The target is a bacterial zinc ribbon domain-containing protein.

Target sequence: MLKIPGFGNTQPLAGITATSRLMTDELKKYLLEQCRQWMLPEEIRALSRGGLTEHGEKTTREIAEKEKKETLTDFKIERMYGFNDPKTNELVNLGHEKMLSTIAQRLLERQGDSIVNKCTKCNKLTRTPNAKQCRHCGHDWH

Starting binder sequence: QRQRLIMLLDFLKEEYYFAKLIYKTIKKKVKNGEADEEDLKHAKRYMRSVKRYIRNVKRQLREL

Co-folded model of the target and the binder:
Amino acid sequence: MLKIPGFGNTQPLAGITATSRLMTDELKKYLLEQCRQWMLPEEIRALSRGGLTEHGEKTTREIAEKEKKETLTDFKIERMYGFNDPKTNELVNLGHEKMLSTIAQRLLERQGDSIVNKCTKCNKLTRTPNAKQCRHCGHDWH
Amino acid sequence: QRQRLIMLLDFLKEEYYFAKLIYKTIKKKVKNGEADEEDLKHAKRYMRSVKRYIRNVKRQLREL
């Protein structure tokens, strides 16, 4: 592991940009709310913690540890929160809004258009990936 | 796919139980000056989102 003292000319954060594709707010909401079955474990865990302050992170950990004595096991705590999982922590450390955008973008990149269910008549997003009727125009494609 | 949604629903129900516990505990701590309002706001938002996820997964199961 190489530590480089704080010499200041770091590259711009180009490697951190997640904007390879424009994503509408509607698609982002659809992916985050309806496509949870395709999320990776670290993405699901990050949703439970992301957006908390540093103090809120500590409080949540303390509550989970107290419940371990009564109802939770170490396995369940790690499954739900991933406090010791670097991949989960990486997502949490992005900050809430960037975390959400990253998860939505990863879902779309992994699964492609197959999880994006649109009406064949009006081309608007359906309510769910499994919908067989458009909530906007009523078109039915059972 | 049905089985995956059933497993997700079971996980979400447990997640909701603990999201609600976290929310209630943070709410008590905020009243005692021991936690931040911002974390209460997040805990409440997250608990509500899990309930919404449960509703959405139930809908998807019904559509299969």
């Amino acid at each position: 592991m190489l530590k480089i003292p704080g010499f200041g000319n770091t590259q711009p954060l180009a490697g951190i940009t997640a904007t390879s594709r424009l994503m509408t707010d509607e698609l982002k909401k659809y992916l985050l709310e309806q496509c949870r079955q395709w999320m990776l474990p670290e993405e699901i865990r990050a949703l439970s913690r992301g957006g908390l302050t540093e103090h809120g992170e500590k409080t949540t950990r303390e509550i989970a540890e107290k419940e371990k004595k009564e109802t939770l096991t170490d396995f369940k705590i790690e499954r739900m929160y991933g406090f010791n999982d670097p991949k989960t922590n990486e997502l949490v450390n992005l900050g809430h809004e960037k975390m959400l955008s990253t998860i939505a973008q990863r879902l779309l990149e992994r699964q492609g258009d197959s999880i994006v269910n649109k009406c064949t008549k009006c081309n608007k997003l359906t309510r769910t990936p499994n919908a067989k009727q458009c909530r906007h125009c009523g078109h039915d494609w059972h | 796919q049905r089985q995956r949604l059933i497993m997700l629903l079971d996980f979400l129900k447990e997640e909701y139980y603990f999201a609600k516990l976290i929310y209630k505990t943070i709410k008590k701590k905020v009243k005692n000056g021991e936690a931040d309002e911002e974390d209460l706001k997040h805990a409440k938002r997250y608990m509500r989102s899990v309930k919404r996820y449960i509703r959405n997964v139930k809908r998807q199961l019904r559509e299969l």

All structures and effects on binding described here are computed, not measured.

## Trial 1: R59Y

The change R59Y, in the binder's second helix, is expected to reduce affinity. Arginine lies against target R127 and T128, whereas tyrosine finds no lasting partner. Losing those contacts may outweigh the relief of separating two positive charges. R59 stays.

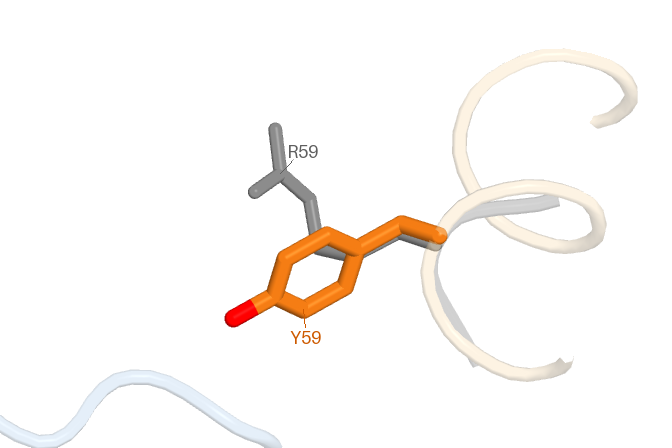
R59Y, with no target residue near enough to draw; close-ups show old side chains in gray, new ones in orange and target residues in blue. The close-ups each come from a single predicted structure, whose polar contacts are dashed; the description keeps to bonds found in a majority of the models.

## Trial 2: F11I and L21R

With F11I and L21R in the first helix, the modelled interface deteriorates. R21 adds a salt bridge to target E67, but the smaller I11 loses phenylalanine's contacts with target I44 and R79. The lost packing is a plausible cause, though the changes are not separated. Neither is kept.

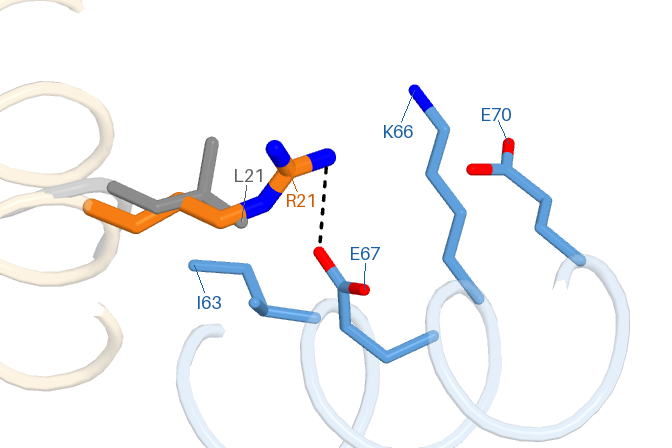
L21R beside target I63, K66, E67 and E70.

## Trial 3: R52K

R52K, in the second helix, leaves predicted affinity about the same. Lysine preserves the salt bridge to target E33, although it approaches the target's positive K29. Either basic side chain appears to serve, and the starting design stands.

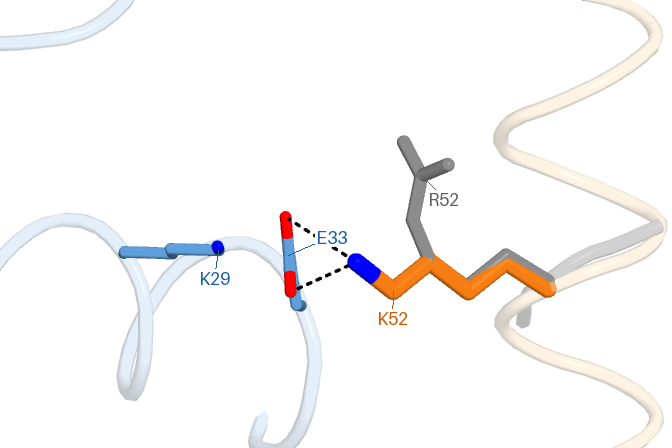
R52K with target K29 and E33.

## Trial 4: L12W and N56Y

Pairing L12W with N56Y, one on each helix, is expected to reduce affinity. W12 keeps contact with target R36 and also reaches I44. Y56 gives up a hydrogen bond to the target's E33 backbone for one to N130. The binder shifts, perhaps to accommodate the larger rings, and both changes are dropped.

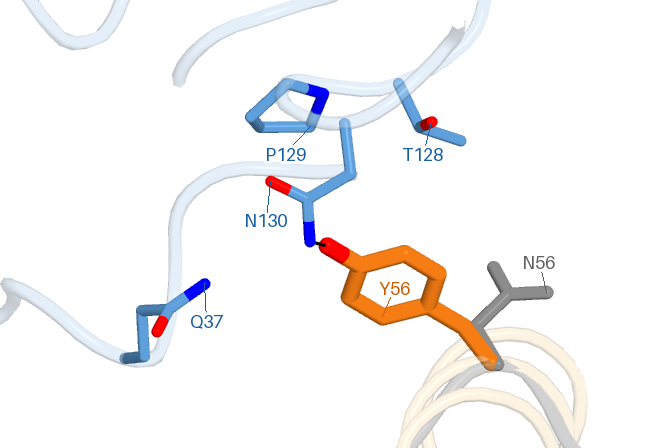
N56Y near target Q37, T128, P129 and N130.

## Trial 5: Q1Y and I22V

After Q1Y at the amino terminus and I22V in the first helix, the modelled interface deteriorates sharply. Y1 gains a hydrogen bond to target Q37, and V22 still meets target I63. These local contacts do not explain the decline, although binder R59 and E63 lose their packing against target T128. Neither change is retained.

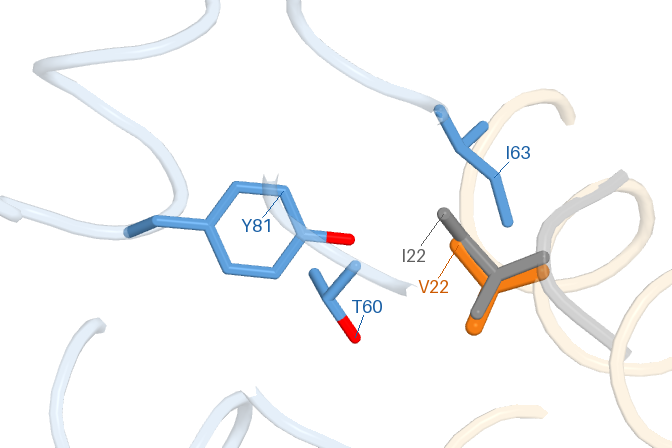
I22V among target T60, I63 and Y81.

## Trial 6: K29Q

K29Q, late in the binder's first helix, is expected to enhance affinity. Lysine simply rests against target T59, while glutamine hydrogen bonds to both H55 and T59. A neutral amide, able to donate and accept hydrogen bonds, seems well matched to this polar patch. This becomes the best design so far.

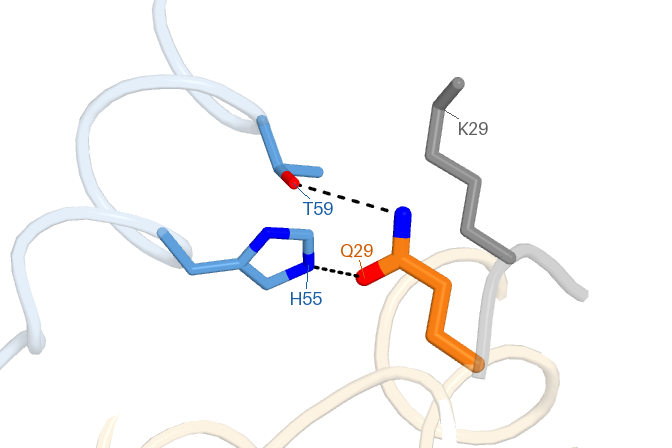
K29Q with target H55 and T59.

## Trial 7: Q1N and R52K

Adding terminal Q1N and second-helix R52K to the best design so far is expected to reduce affinity. Position 1 has no steady partner before or after. K52 forms a salt bridge with target E33, which arginine only touches here, but sits near target K29. That same arrangement was harmless in trial 3, so the cause is unclear. The pair is discarded.

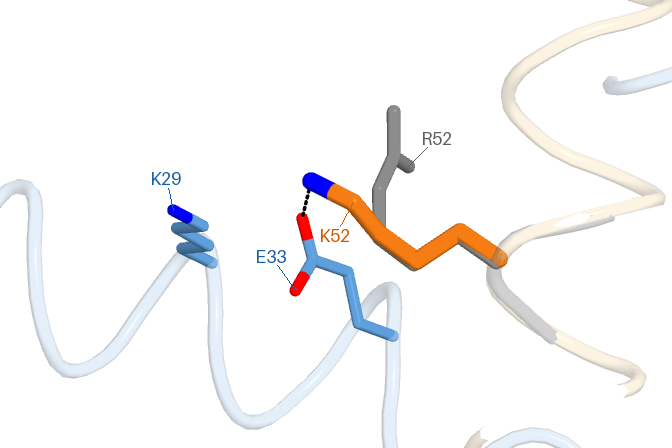
R52K alongside target K29 and E33.

## Trial 8: A35N and R52S

The modelled interface deteriorates greatly with A35N in the connecting loop and R52S in the second helix. N35 presses closer to target H55, while binder Q29 loses its hydrogen bond to that histidine. The short S52 no longer reaches target E33. Either loss could matter, and both changes are dropped.

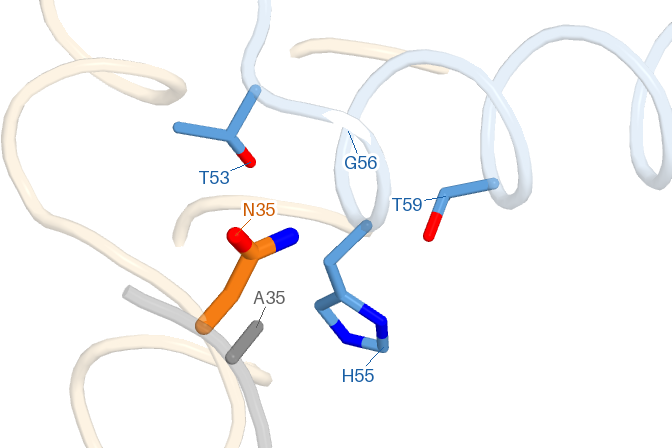
A35N near target T53, H55, G56 and T59.

## Trial 9: Q1N and H42N

Together, terminal Q1N and second-helix H42N are expected to enhance affinity greatly. Position 1, previously unengaged, now hydrogen bonds through its backbone to target Q37, and position 42 moves from target G51 and L52 to T53. Among wider gains and losses, binder R4, F11 and E14 pick up target W38, I44 and M80, respectively. Neither change is isolated, so the credit belongs to the pair. Both join K29Q in the best design so far.

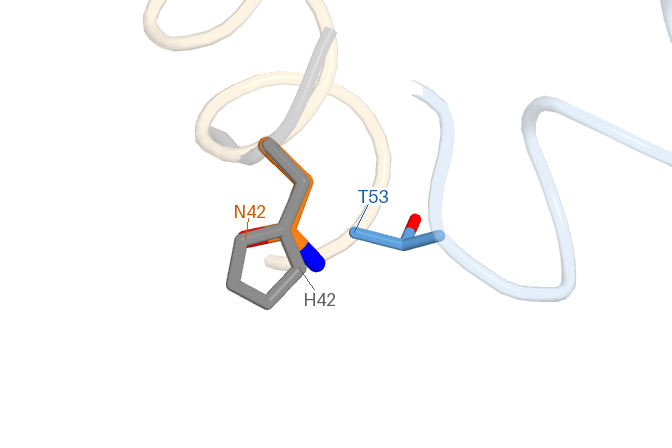
H42N beside target T53.

## Trial 10: N42Y and Q60T

With N42Y and Q60T in the second helix, the modelled interface deteriorates. Y42 still touches target T53, but T60 loses glutamine's hydrogen bonds to target Q34 and Q37. Threonine is polar, yet probably too short to span the gap. N42 and Q60 stay.

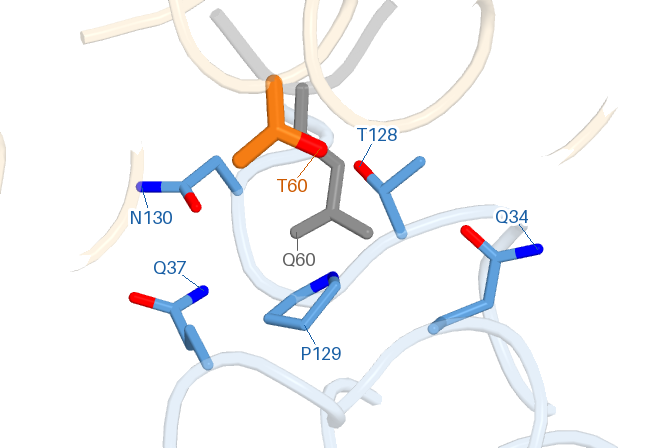
Q60T with target Q34, Q37, T128, P129 and N130.

## Trial 11: F18T

Predicted affinity holds roughly steady with F18T in the first helix. Phenylalanine lies against target T73, K76 and I77, whereas threonine meets L72, M80 and Y81. New contacts from binder L21 and T25 may help offset the missing ring. The change is not adopted.

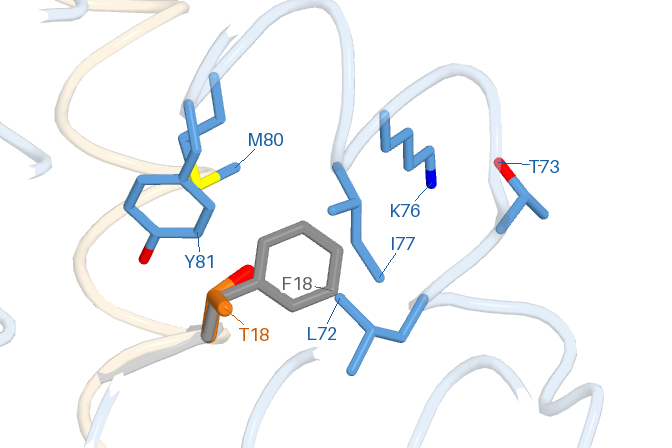
F18T among target L72, T73, K76, I77, M80 and Y81.

## Trial 12: L21A and Y46R

L21A and Y46R, one on each helix, are expected to reduce affinity. Alanine only grazes target I63, which leucine contacts firmly. R46 bonds to the target's S48 backbone but surrenders tyrosine's packing against G51 and L52 and its hydrogen bond to Y81. Lost nonpolar contact at either site may be responsible, and neither change is kept.

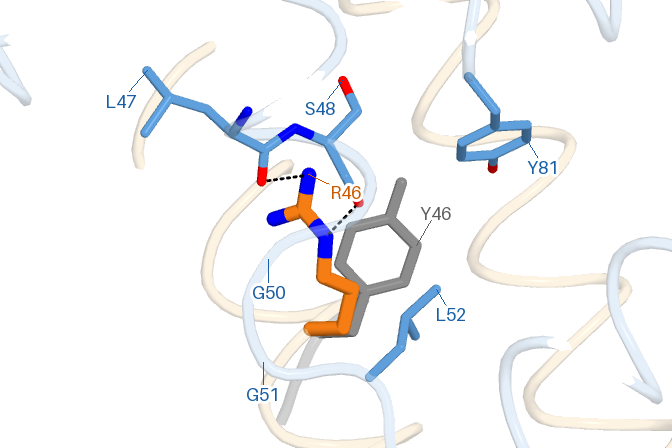
Y46R near target S48, G51, L52 and Y81.

## Trial 13: F11M and I26S

The first-helix changes F11M and I26S make little difference to predicted affinity. Methionine, still hydrophobic, keeps target I44 but loses M80. Serine exchanges packing against target H55 and T59 for a hydrogen bond to H55, which may compensate. The best design so far is unchanged.

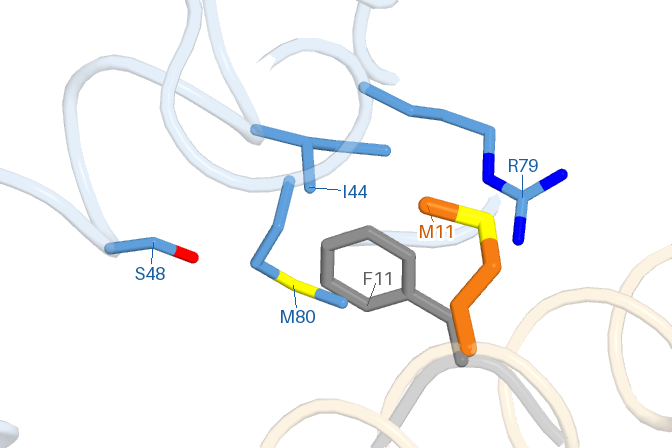
F11M with target I44, S48, R79 and M80.

## Trial 14: I26R

When the first helix carries I26R alone, the modelled interface deteriorates. Arginine gains a hydrogen bond to target T59 and a salt bridge to E62. However, target H55 loses its contacts with binder positions 26, 29 and 35, suggesting that surrounding this histidine is worth more than a new charge pair. I26 stays.

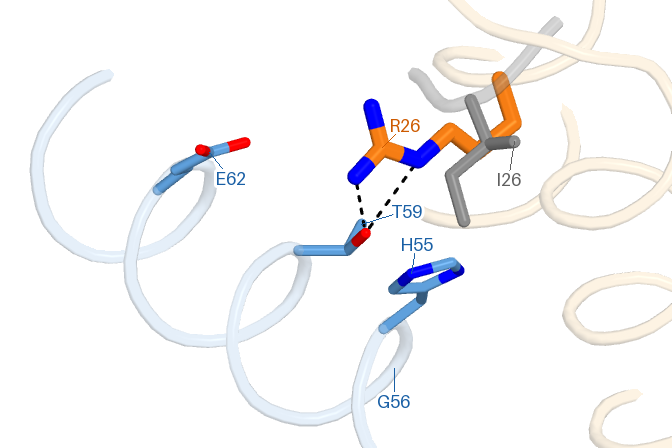
I26R beside target H55, G56, T59 and E62.

## Trial 15: E15L and I26H

Combining E15L and I26H in the first helix is expected to reduce affinity. L15 touches target S48, M80 and Y81 but cannot reproduce glutamate's hydrogen bond to S48. H26 keeps isoleucine's partners, target H55 and T59. The missing bond is one possible cause, and the pair is set aside.

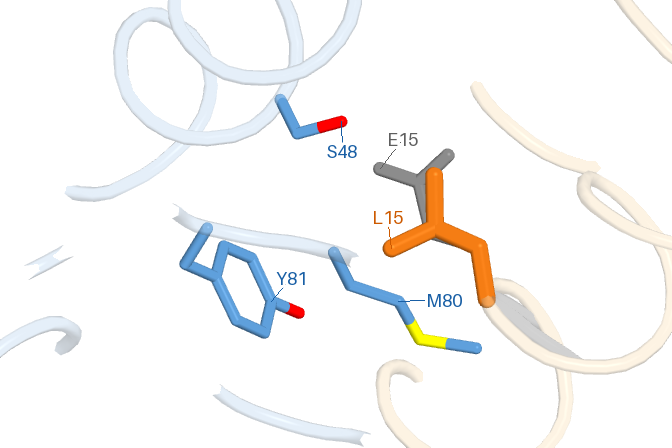
E15L with target S48, M80 and Y81.

## Trial 16: I22Q

With I22Q in the first helix, the modelled interface deteriorates severely. Isoleucine sits against target T60, whereas glutamine bonds to the target's R49 backbone. The binder shifts, and its R4 and L5 lose their hold around target Q37 and W38. A polar group here seems to favor a poorer placement overall, so I22 stays.

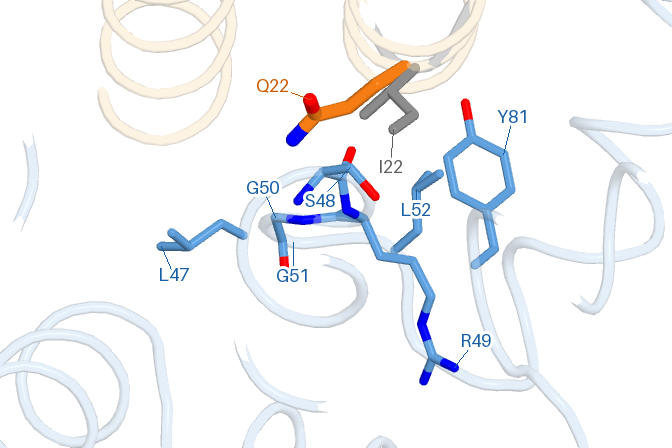
I22Q near target R49, L52 and Y81.

## Trial 17: E34K and Y53R

E34K in the loop and Y53R in the second helix leave expected affinity essentially level. Position 34 only brushes target H55 either way. R53 loses contact with target E33 and a hydrogen bond to R36, while remaining against that like-charged arginine. The contacts do not explain this tolerance. Neither change is carried forward.

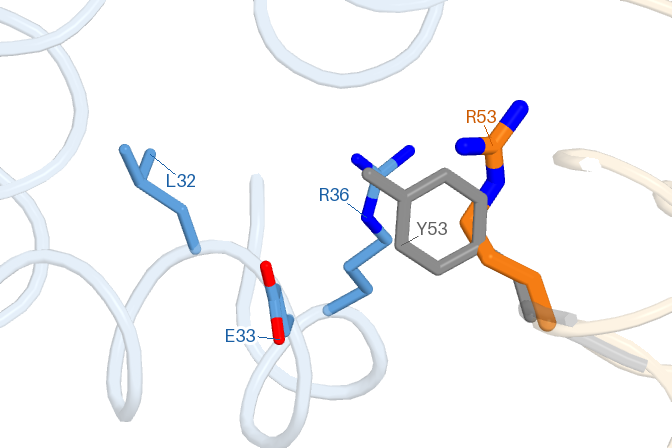
Y53R with target L32, E33 and R36.

## Trial 18: F18I and Y53F

F18I and Y53F, one on each helix, are expected to reduce affinity. Position 18 trades target T73, K76 and I77 for E67, L72 and Y81. Lacking a hydroxyl, F53 loses the hydrogen bond to target R36, and it also leaves E33. Similar losses were tolerated in trials 11 and 17, so the cause is uncertain. Both changes are dropped.

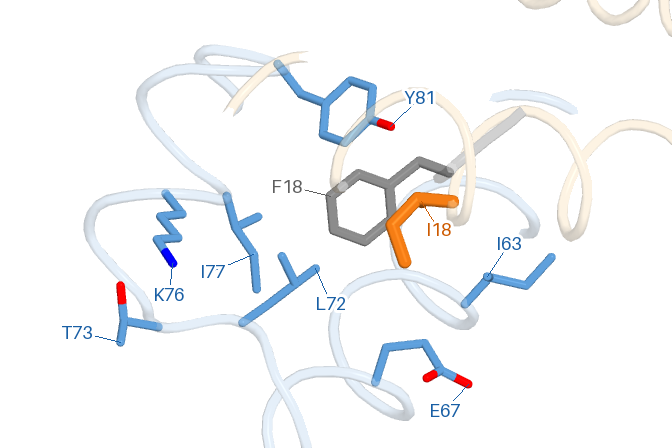
F18I among target E67, L72, T73, K76, I77 and Y81.

## What the target wants

The best design overall comes from trial 9. It carries Q1N, K29Q and H42N, and its confidently modelled interface improves greatly on the start.

Final binder sequence: NRQRLIMLLDFLKEEYYFAKLIYKTIKKQVKNGEADEEDLKNAKRYMRSVKRYIRNVKRQLREL

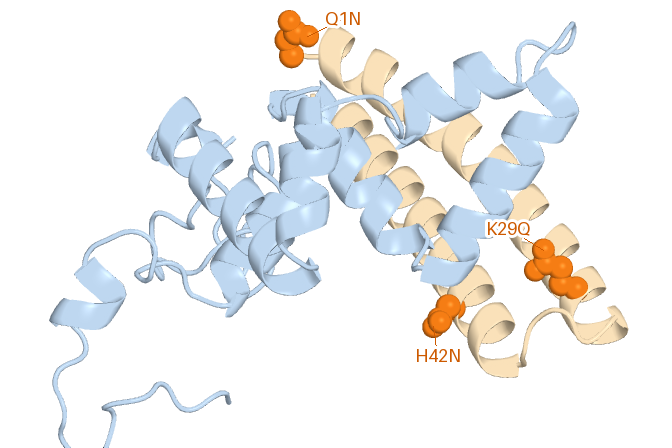
The final complex, with the target pale blue, the binder pale orange and the side chains changed by Q1N, K29Q and H42N as orange spheres.

Along the binder's first helix, the predictions favor hydrophobic side chains at 11, facing target I44 and M80, and at 21 and 22, facing target I63 and T60. They also favor well-placed hydrogen bonding groups, most clearly binder Q29 at target H55 and T59. Paired changes give less direct support to binder E15 at target S48, Y46 at target Y81, and Q60 at target Q34 and Q37. Asparagines at binder positions 1 and 42 are favored together, as are arginine at 59 and possibly a long basic residue at 52. Positions 18, 26 and 53 accept some replacements.

The predictions argue against glutamine at 22, tyrosine at 59, simultaneous bulky rings at 12 and 56, and changes that strip contacts from target H55. They favor preserving existing packing and hydrogen bonds over adding a salt bridge at their expense.